# Changing a nanobody against RecO, step by step

The target was the DNA repair protein RecO from the Microgenomates group.

Target sequence: MTSYTDQGVVIKRSNFGEADRIITLFTQNHGKVTVIARGVRKPTSKRAGSIELFNLIKASFIKGRGELDTLGEVQSLETFSTWRKHLGRVNIAYQLVEIIDKITPDHQPHPKVFAMLLKFLSEIGNLKIDWELEIGNWKLQILQDLGYWPEDKIFVKDIDQFIENLINRPLHSPKLLHKIRH

Starting nanobody, numbered sequentially along the chain: QVQLVESGGGSVQAGGSLRLSCVASGDISGVLEYGWFRQAPGKEREGVAALITVLGKTYYADSVKGRFTVSLDNAKNTVYLQMNSLKPEDTALYYCAASFDVLRDGLRPSDYAYWGQGTQVTVSA

Predicted structure:
């Protein structure tokens, strides 16, 4: 039985069966990985709080035979707690992780983007109320590091529209923020 | 393959100040945490201060809180330790350390993979 350990940000999760969750992590050294977290929905689970969206965790992963790997031990490293009660700021976090989930291939490491995601998540609580330009610049930096836009060219397009065209499907989190504000 | 070189040590009277520098080189783009440690003769190496680079979080040993400040100059890849109100018990060999991981306890020496050679700080009464 083969296992490995990495640090990662929880970027997506969904319920699975009665007691389990499927978790997508954006990891430092193993890229985007999707794993099953068994038993975490049971009332007795010790791991449920550690695998909340946006958490930075250190975790072990037990390799499966061509199916999802299993999430092993989890240690929470950073919860980014300063902005979680603010709906608009939580939506910024959703926008960032949605982009990463939709434009990164599975299992391809992007350590620079990983560090950038940590930085941006840590700064959400410090954003000024008119944050749209700044979060647009964050999204552009992610695209540039992933090779989808040159660093030396001015970007004058709608960033969300550009990303939707790039991935050929809609972004849900920006539209939700618009509804919340109105 | 991270290289760390400390400088700025020396002798100072109690109440004085020193600023230590740690220049990082090599494959440093992935470094997420730097720490300062010290070891006095006959004592265990102990954590002094740590900085999680991209999160901007700093940690200090209780014995140095309010007197020492850790900082990073990204342009120079240099970690600083500003030491104010120095006491004779601060006398030690001071080490810089680096980790590619965010650490739960940035003051634990066993969690760091890369170390400098150290710089001596001597505080006289």
């Amino acid at each position: 039985m083969t296992s490995y350990t990495d640090q990662g940000v929880v970027i997506k999760r969904s319920n699975f069966g009665e007691a389990d969750r499927i978790i997508t992590l954006f990891t430092q050294n193993h890229g985007k990985v999707t794993v099953i977290a068994r038993g975490v929905r049971k009332p007795t689970s010790k791991r449920a709080g550690s695998i909340e969206l946006f958490n930075l965790i250190k975790a072990s992963f037990i390799k499966g035979r061509g199916e999802l790997d299993t999430l092993g031990e989890v240690q929470s490293l950073e919860t980014f707690s300063t902005w979680r009660k603010h709906l608009g700021r939580v939506n910024i976090a959703y926008q960032l992780v949605e982009i990463i989930d939709k434009i990164t291939p599975d299992h391809q490491p992007h350590p620079k983007v990983f560090a950038m995601l940590l930085k941006f998540l840590s700064e959400i609580g410090n954003l000024k109320i008119d944050w749209e330009l700044e979060i647009g610049n964050w999204k552009l930096q992610i695209l540039q590091d992933l090779g989808y836009w040159p660093e030396d060219k001015i970007f004058v397009k709608d960033i969300d529209q550009f990303i939707e065209n790039l991935i050929n499907r809609p972004l849900h989190s920006p539209k939700l923020l618009h509804k919340i504000r109105h | 393959q991270v290289q760390l070189v400390e400088s700025g040590g020396g002798s100072v009277q109690a109440g004085g100040s020193l600023r230590l520098s740690c220049v990082a080189s090599g494959d440093i783009s992935g470094v997420l945490e730097y720490g300062w440690f010290r070891q006095a003769p006959g004592k265990e190496r102990e954590g002094v201060a740590a900085l999680i680079t991209v999160l901007g979080k700093t940690y200090y040993a209780d014995s140095v809180k309010g007197r020492f400040t850790v900082s990073l100059d990204n342009a120079k890849n240099t970690v600083y330790l500003q030491m104010n109100s120095l006491k004779p018990e601060d006398t030690a060999l001071y080490y810089c350390a680096a980790s590619f991981d965010v650490l739960r306890d940035g003051l634990r020496p066993s969690d760091y993979a890369y170390w400098g050679q150290g710089t001596q700080v001597t505080v006289s009464a």

All structures and effects on binding described here are computed, and should be read as plausible estimates rather than measurements.

## Step 1: D101->V

The change D101->V replaced an aspartate in the binder's CDR3 that rested against target Q7. The variant scored level with the starting design, which was retained. V101 still touched Q7, and binder V102 gained a contact with target L77. The acidic group therefore seemed dispensable here.

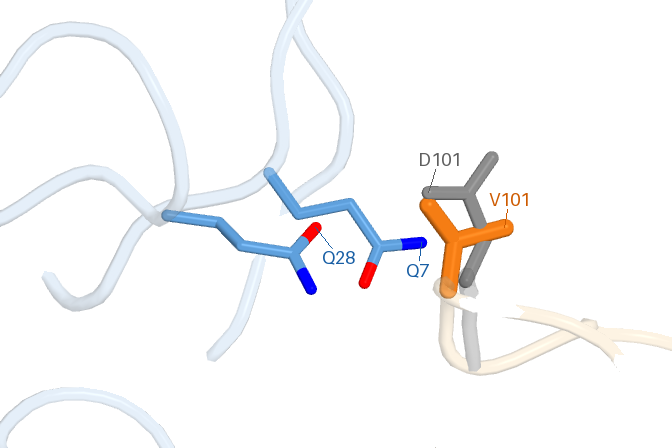
D101->V beside target Q7 and Q28, with the old side chain in gray, the new one in orange and target residues in blue. The close-ups each come from a single predicted structure, whose polar contacts are dashed; some don't hold up in repeat predictions, and the text doesn't count them.

## Step 2: D101->I

D101->I put a longer branched side chain in place of the same aspartate next to target Q7. Predicted affinity fell, and the binder could no longer be placed reliably. Isoleucine has just one more carbon than the tolerated valine, suggesting that room here was limited.

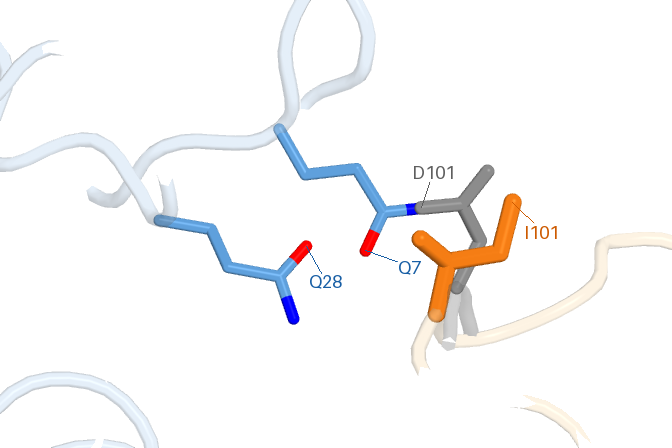
D101->I with target Q7 and Q28.

## Step 3: G30->W

G30->W altered a CDR1 glycine that only grazed target Q28. This change was predicted to impair binding, and the position of the binder became uncertain. Glycine permits backbone shapes that other residues resist, so tryptophan may have distorted the loop or simply been too bulky.

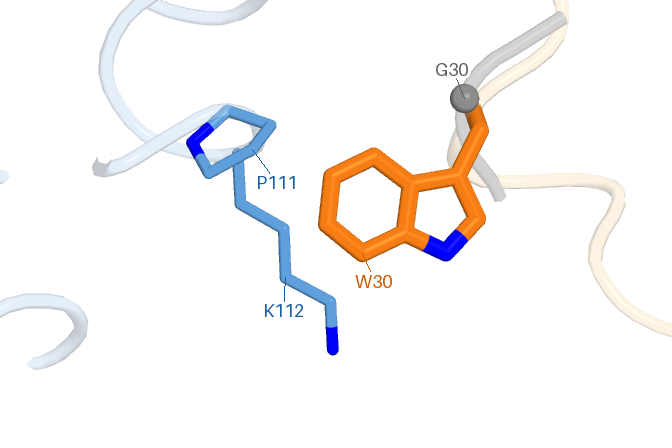
G30->W with target P111 and K112.

## Step 4: R104->Q

In CDR3, R104 lay against Q75 on a target strand. With R104->Q, predicted affinity was essentially unchanged, and the starting design stayed in place. Glutamine kept the contact and added a hydrogen bond to Q75. A flexible, neutral polar side chain could apparently stand in for the positively charged one.

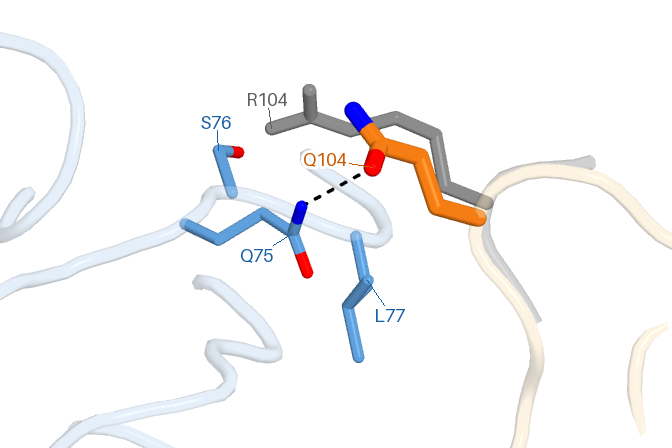
R104->Q with target Q75, S76 and L77.

## Step 5: R104->W

R104->W exchanged the arginine touching target Q75 for a large aromatic residue. The variant scored below the best design so far and had no dependable binding geometry. A rigid indole ring may have been unable to follow the strand as arginine and glutamine could.

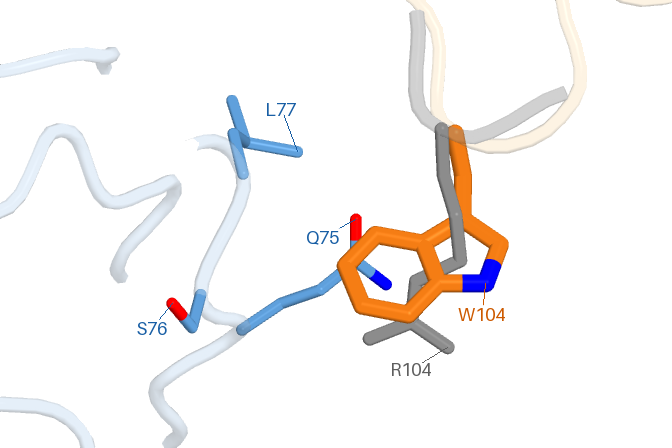
R104->W, overlaid on the earlier design's pose, with target Q75, S76 and L77.

## Step 6: L32->D

L32->D placed an acid in CDR1, where leucine made only marginal contact with target Q28, F114, A115 and L118. Predicted affinity dropped, and no convincing complex emerged. The last three of those residues form a nonpolar patch on a helix, where a carboxylate would probably lose water without finding a partner.

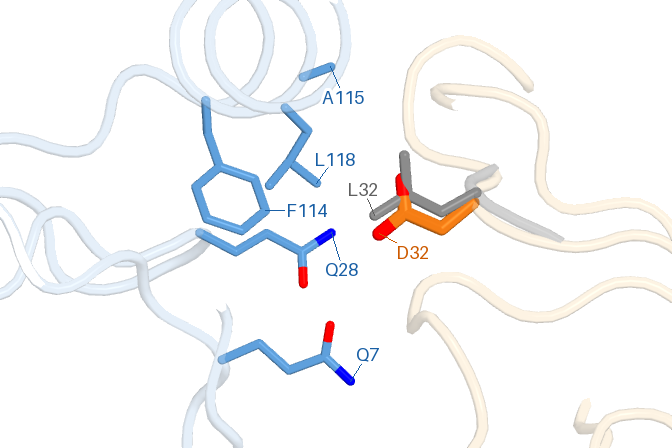
L32->D, superimposed on the earlier pose, with target Q7, Q28, F114, A115 and L118.

## Step 7: V54->S

The binder's V54, in CDR2, sat against target L118 and K119 on that same helix. V54->S was predicted to impair binding, leaving the arrangement of the two proteins unclear. Serine is smaller and polar, and probably could not replace the hydrophobic contact that valine made with L118.

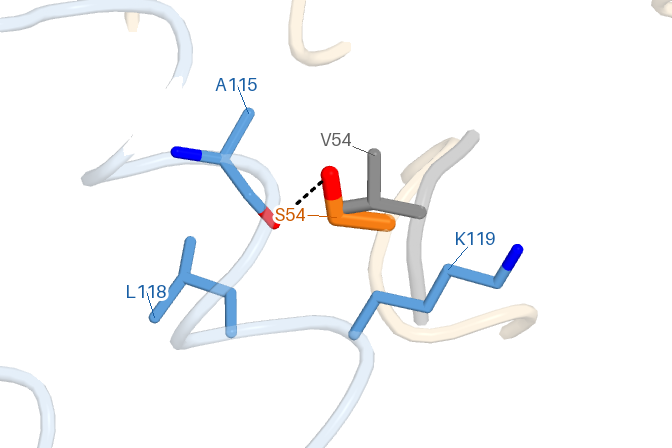
V54->S with target A115, L118 and K119.

## Step 8: R104->H

R104->H introduced a smaller ring in place of the arginine beside target Q75. This variant scored below the best design so far, and its placement was unreliable. Together with the tryptophan result, this suggested that the site disfavored rings, even a modest polar one.

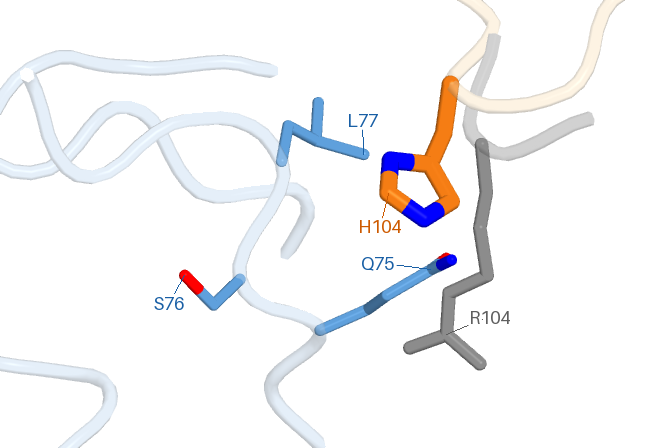
R104->H, laid over the earlier pose, with target Q75, S76 and L77.

## Step 9: K57->Y + F100->N

K57->Y + F100->N changed two loops together. In CDR2, K57 formed a salt bridge with target E78, while in CDR3, F100 made a backbone hydrogen bond to target Q28.

Predicted affinity fell, and the pair gave no well-defined complex. Tyrosine cannot form the salt bridge, which offered one likely explanation, but neither change was tested alone, so their effects could not be separated.

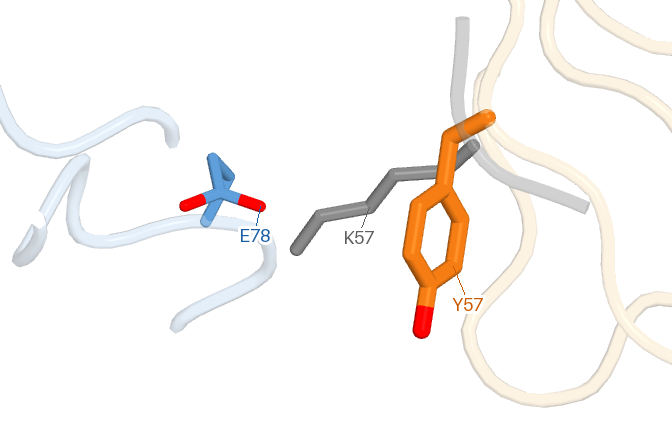
K57->Y, overlaid on the earlier pose, with target E78.

## Step 10: V54->I

V54->I added one carbon to the valine contacting target L118 and K119. The change was predicted to impair binding, and the binder's location became doubtful. Since both serine and isoleucine scored below valine, the site appeared to select for size and shape as well as hydrophobicity.

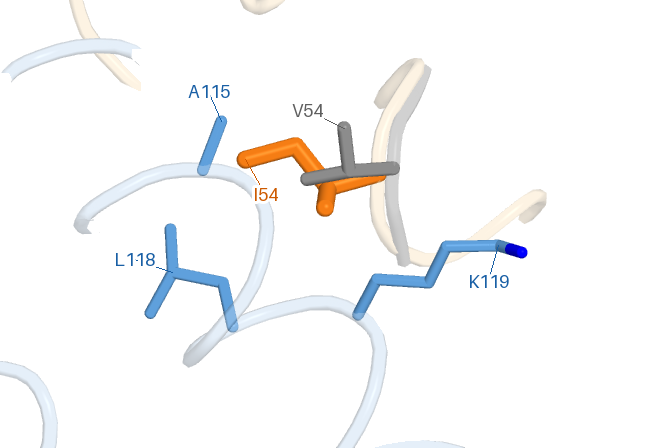
V54->I, superimposed on the earlier pose, with target A115, L118 and K119.

## Step 11: L32->M

L32->M substituted a flexible, nonpolar side chain for the leucine that skimmed target Q28, F114, A115 and L118. The variant scored about the same as the starting design and was not carried forward.

M32 settled against target F114 and A115. Binder V102 gained a contact with target L77, while binder V54 lost its contact with target K119. Methionine seemed to suit the nonpolar patch better than aspartate had, but its closer packing brought no net predicted gain.

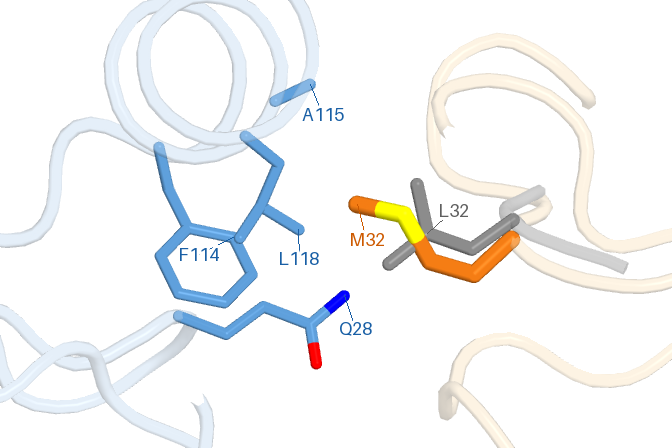
L32->M with target Q28, F114, A115 and L118.

## Step 12: R104->E

R104->E reversed the charge of the binder residue lying against target Q75. Predicted affinity declined, with no trustworthy placement on the target. Glutamate closely resembles the tolerated glutamine in shape, so its negative charge was the likely problem, perhaps because target E78 lies on the same strand.

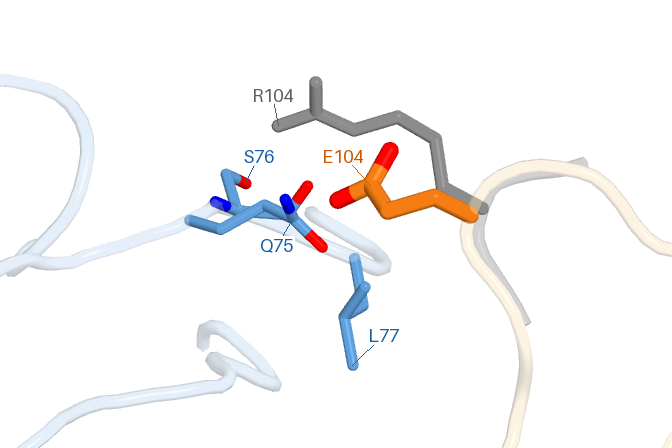
R104->E, laid over the earlier pose, with target Q75, S76 and L77.

## Step 13: V102->A

V102->A shortened a CDR3 residue whose backbone hydrogen-bonded to target Q7 and whose side chain met target L56. The variant scored below the best design so far and did not adopt a clear binding mode. Alanine retains the backbone groups, so reduced hydrophobic packing against L56 was the more likely cause.

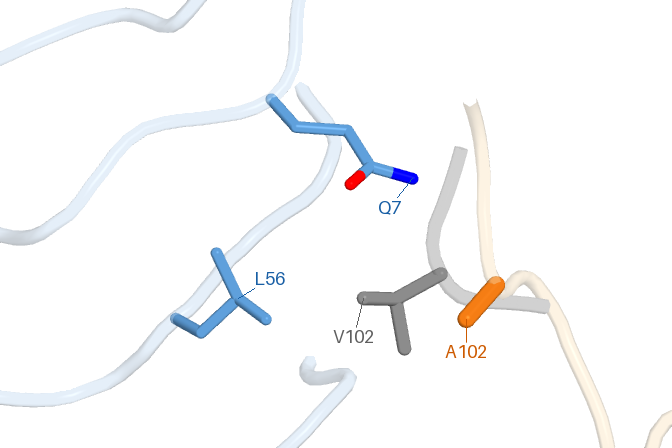
V102->A, overlaid on the earlier pose, with target Q7 and L56.

## Step 14: F100->Q + R104->K

F100->Q + R104->K altered two CDR3 residues: the phenylalanine whose backbone bonded to target Q28, and the arginine touching target Q75. Predicted affinity rose, and this variant became the best design so far.

Q100 preserved the backbone hydrogen bond to Q28. K104 contacted both Q75 and L77 and formed a hydrogen bond to the backbone of target S76, although binder V54 lost contact with target K119. Lysine's slender chain and terminal amine may have suited the strand particularly well. Because the changes came together, neither could be credited individually.

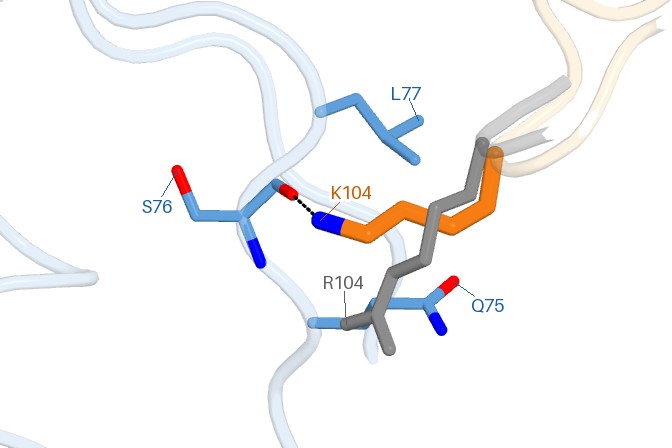
R104->K with target Q75, S76 and L77.

## Step 15: T53->S

On the design carrying Q100 and K104, T53->S removed a methyl group from a CDR2 residue with no persistent target contact. The change was predicted to improve binding and was carried forward.

S53 also made no lasting contact, but its neighbor V54 again touched target K119. A small adjustment of the loop was possible, although the contacts did not clearly explain the gain.

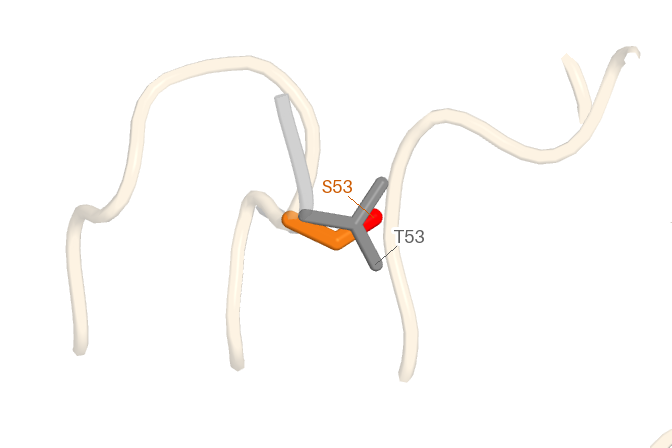
T53->S, with no target residue close enough to be drawn.

## Step 16: D101->V

D101->V again replaced the aspartate against target Q7, now in the design containing S53, Q100 and K104. The variant scored above that design and became the best design so far.

V101 kept the Q7 contact, while binder V54 once more lost target K119, so that contact was evidently not required for a predicted gain. The same change had been neutral in step 1. Its value apparently depended on the changes made since, though the contacts did not reveal why.

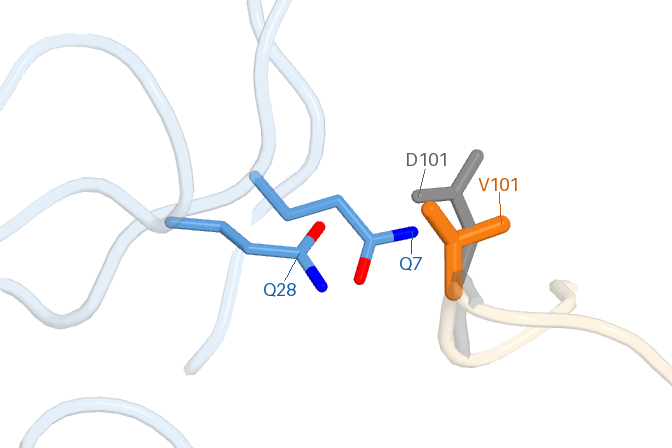
D101->V with target Q7 and Q28.

## Step 17: V54->Y

V54->Y placed a large aromatic side chain where the binder's valine now rested on target A115 and L118. Predicted affinity fell sharply, no credible complex was obtained, and valine was retained. Tyrosine probably overfilled a site that had not accommodated even isoleucine.

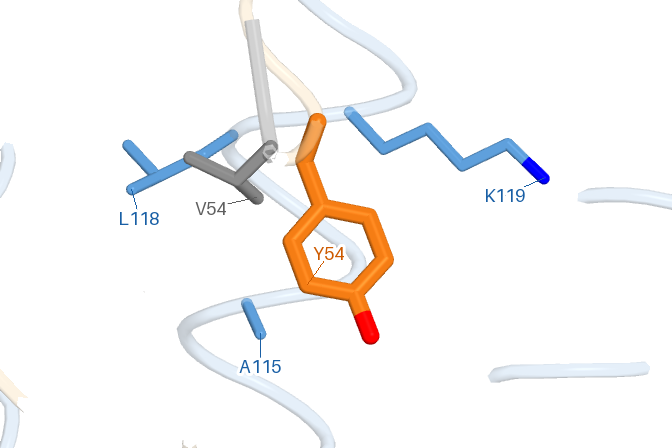
V54->Y with target A115, L118 and K119.

## The final design and what RecO favors

The best design overall came from step 16 and carried T53->S + F100->Q + D101->V + R104->K. It scored far above the starting design, although its modelled interface was only moderately confident.

Final sequence: QVQLVESGGGSVQAGGSLRLSCVASGDISGVLEYGWFRQAPGKEREGVAALISVLGKTYYADSVKGRFTVSLDNAKNTVYLQMNSLKPEDTALYYCAASQVVLKDGLRPSDYAYWGQGTQVTVSA

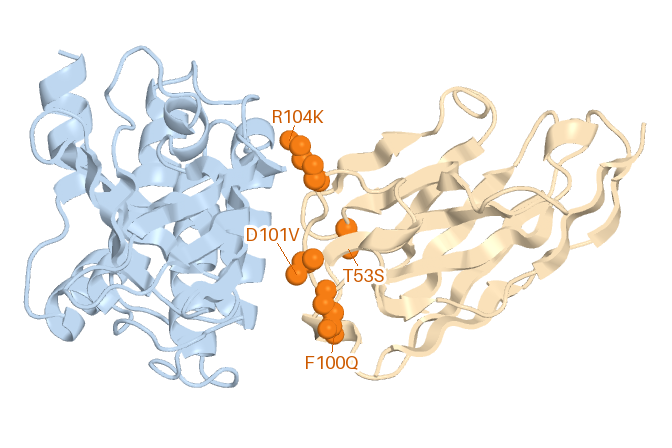
The final complex, with the target in pale blue, the binder in pale orange and side chains that differ from the start as orange spheres.

In CDR2, the predictions favored valine at binder position 54, against target A115 and L118, over both a small polar residue and larger ones. Binder L55 contacted target E78, F80, L118 and S122 but was never varied. Binder K57 kept its salt bridge with target E78, supporting a positive charge there, although it was changed only as part of a pair.

In CDR3, the predictions favored backbone hydrogen bonds from binder positions 100 and 102 to target Q28 and Q7, respectively, with no need for an aromatic ring at 100. Valine suited position 101 beside target Q7 once the other changes were present, and position 102 against target L56. Position 104 accepted flexible, polar or positively charged side chains along target Q75 to L77, with lysine in the best design.

The predictions argued against rings or an acid at binder position 104, an acid at 32, tryptophan at 30, isoleucine at 101 and alanine at 102. Overall, they favored compact, closely fitted hydrophobic residues and flexible polar partners for the target's strand over added bulk.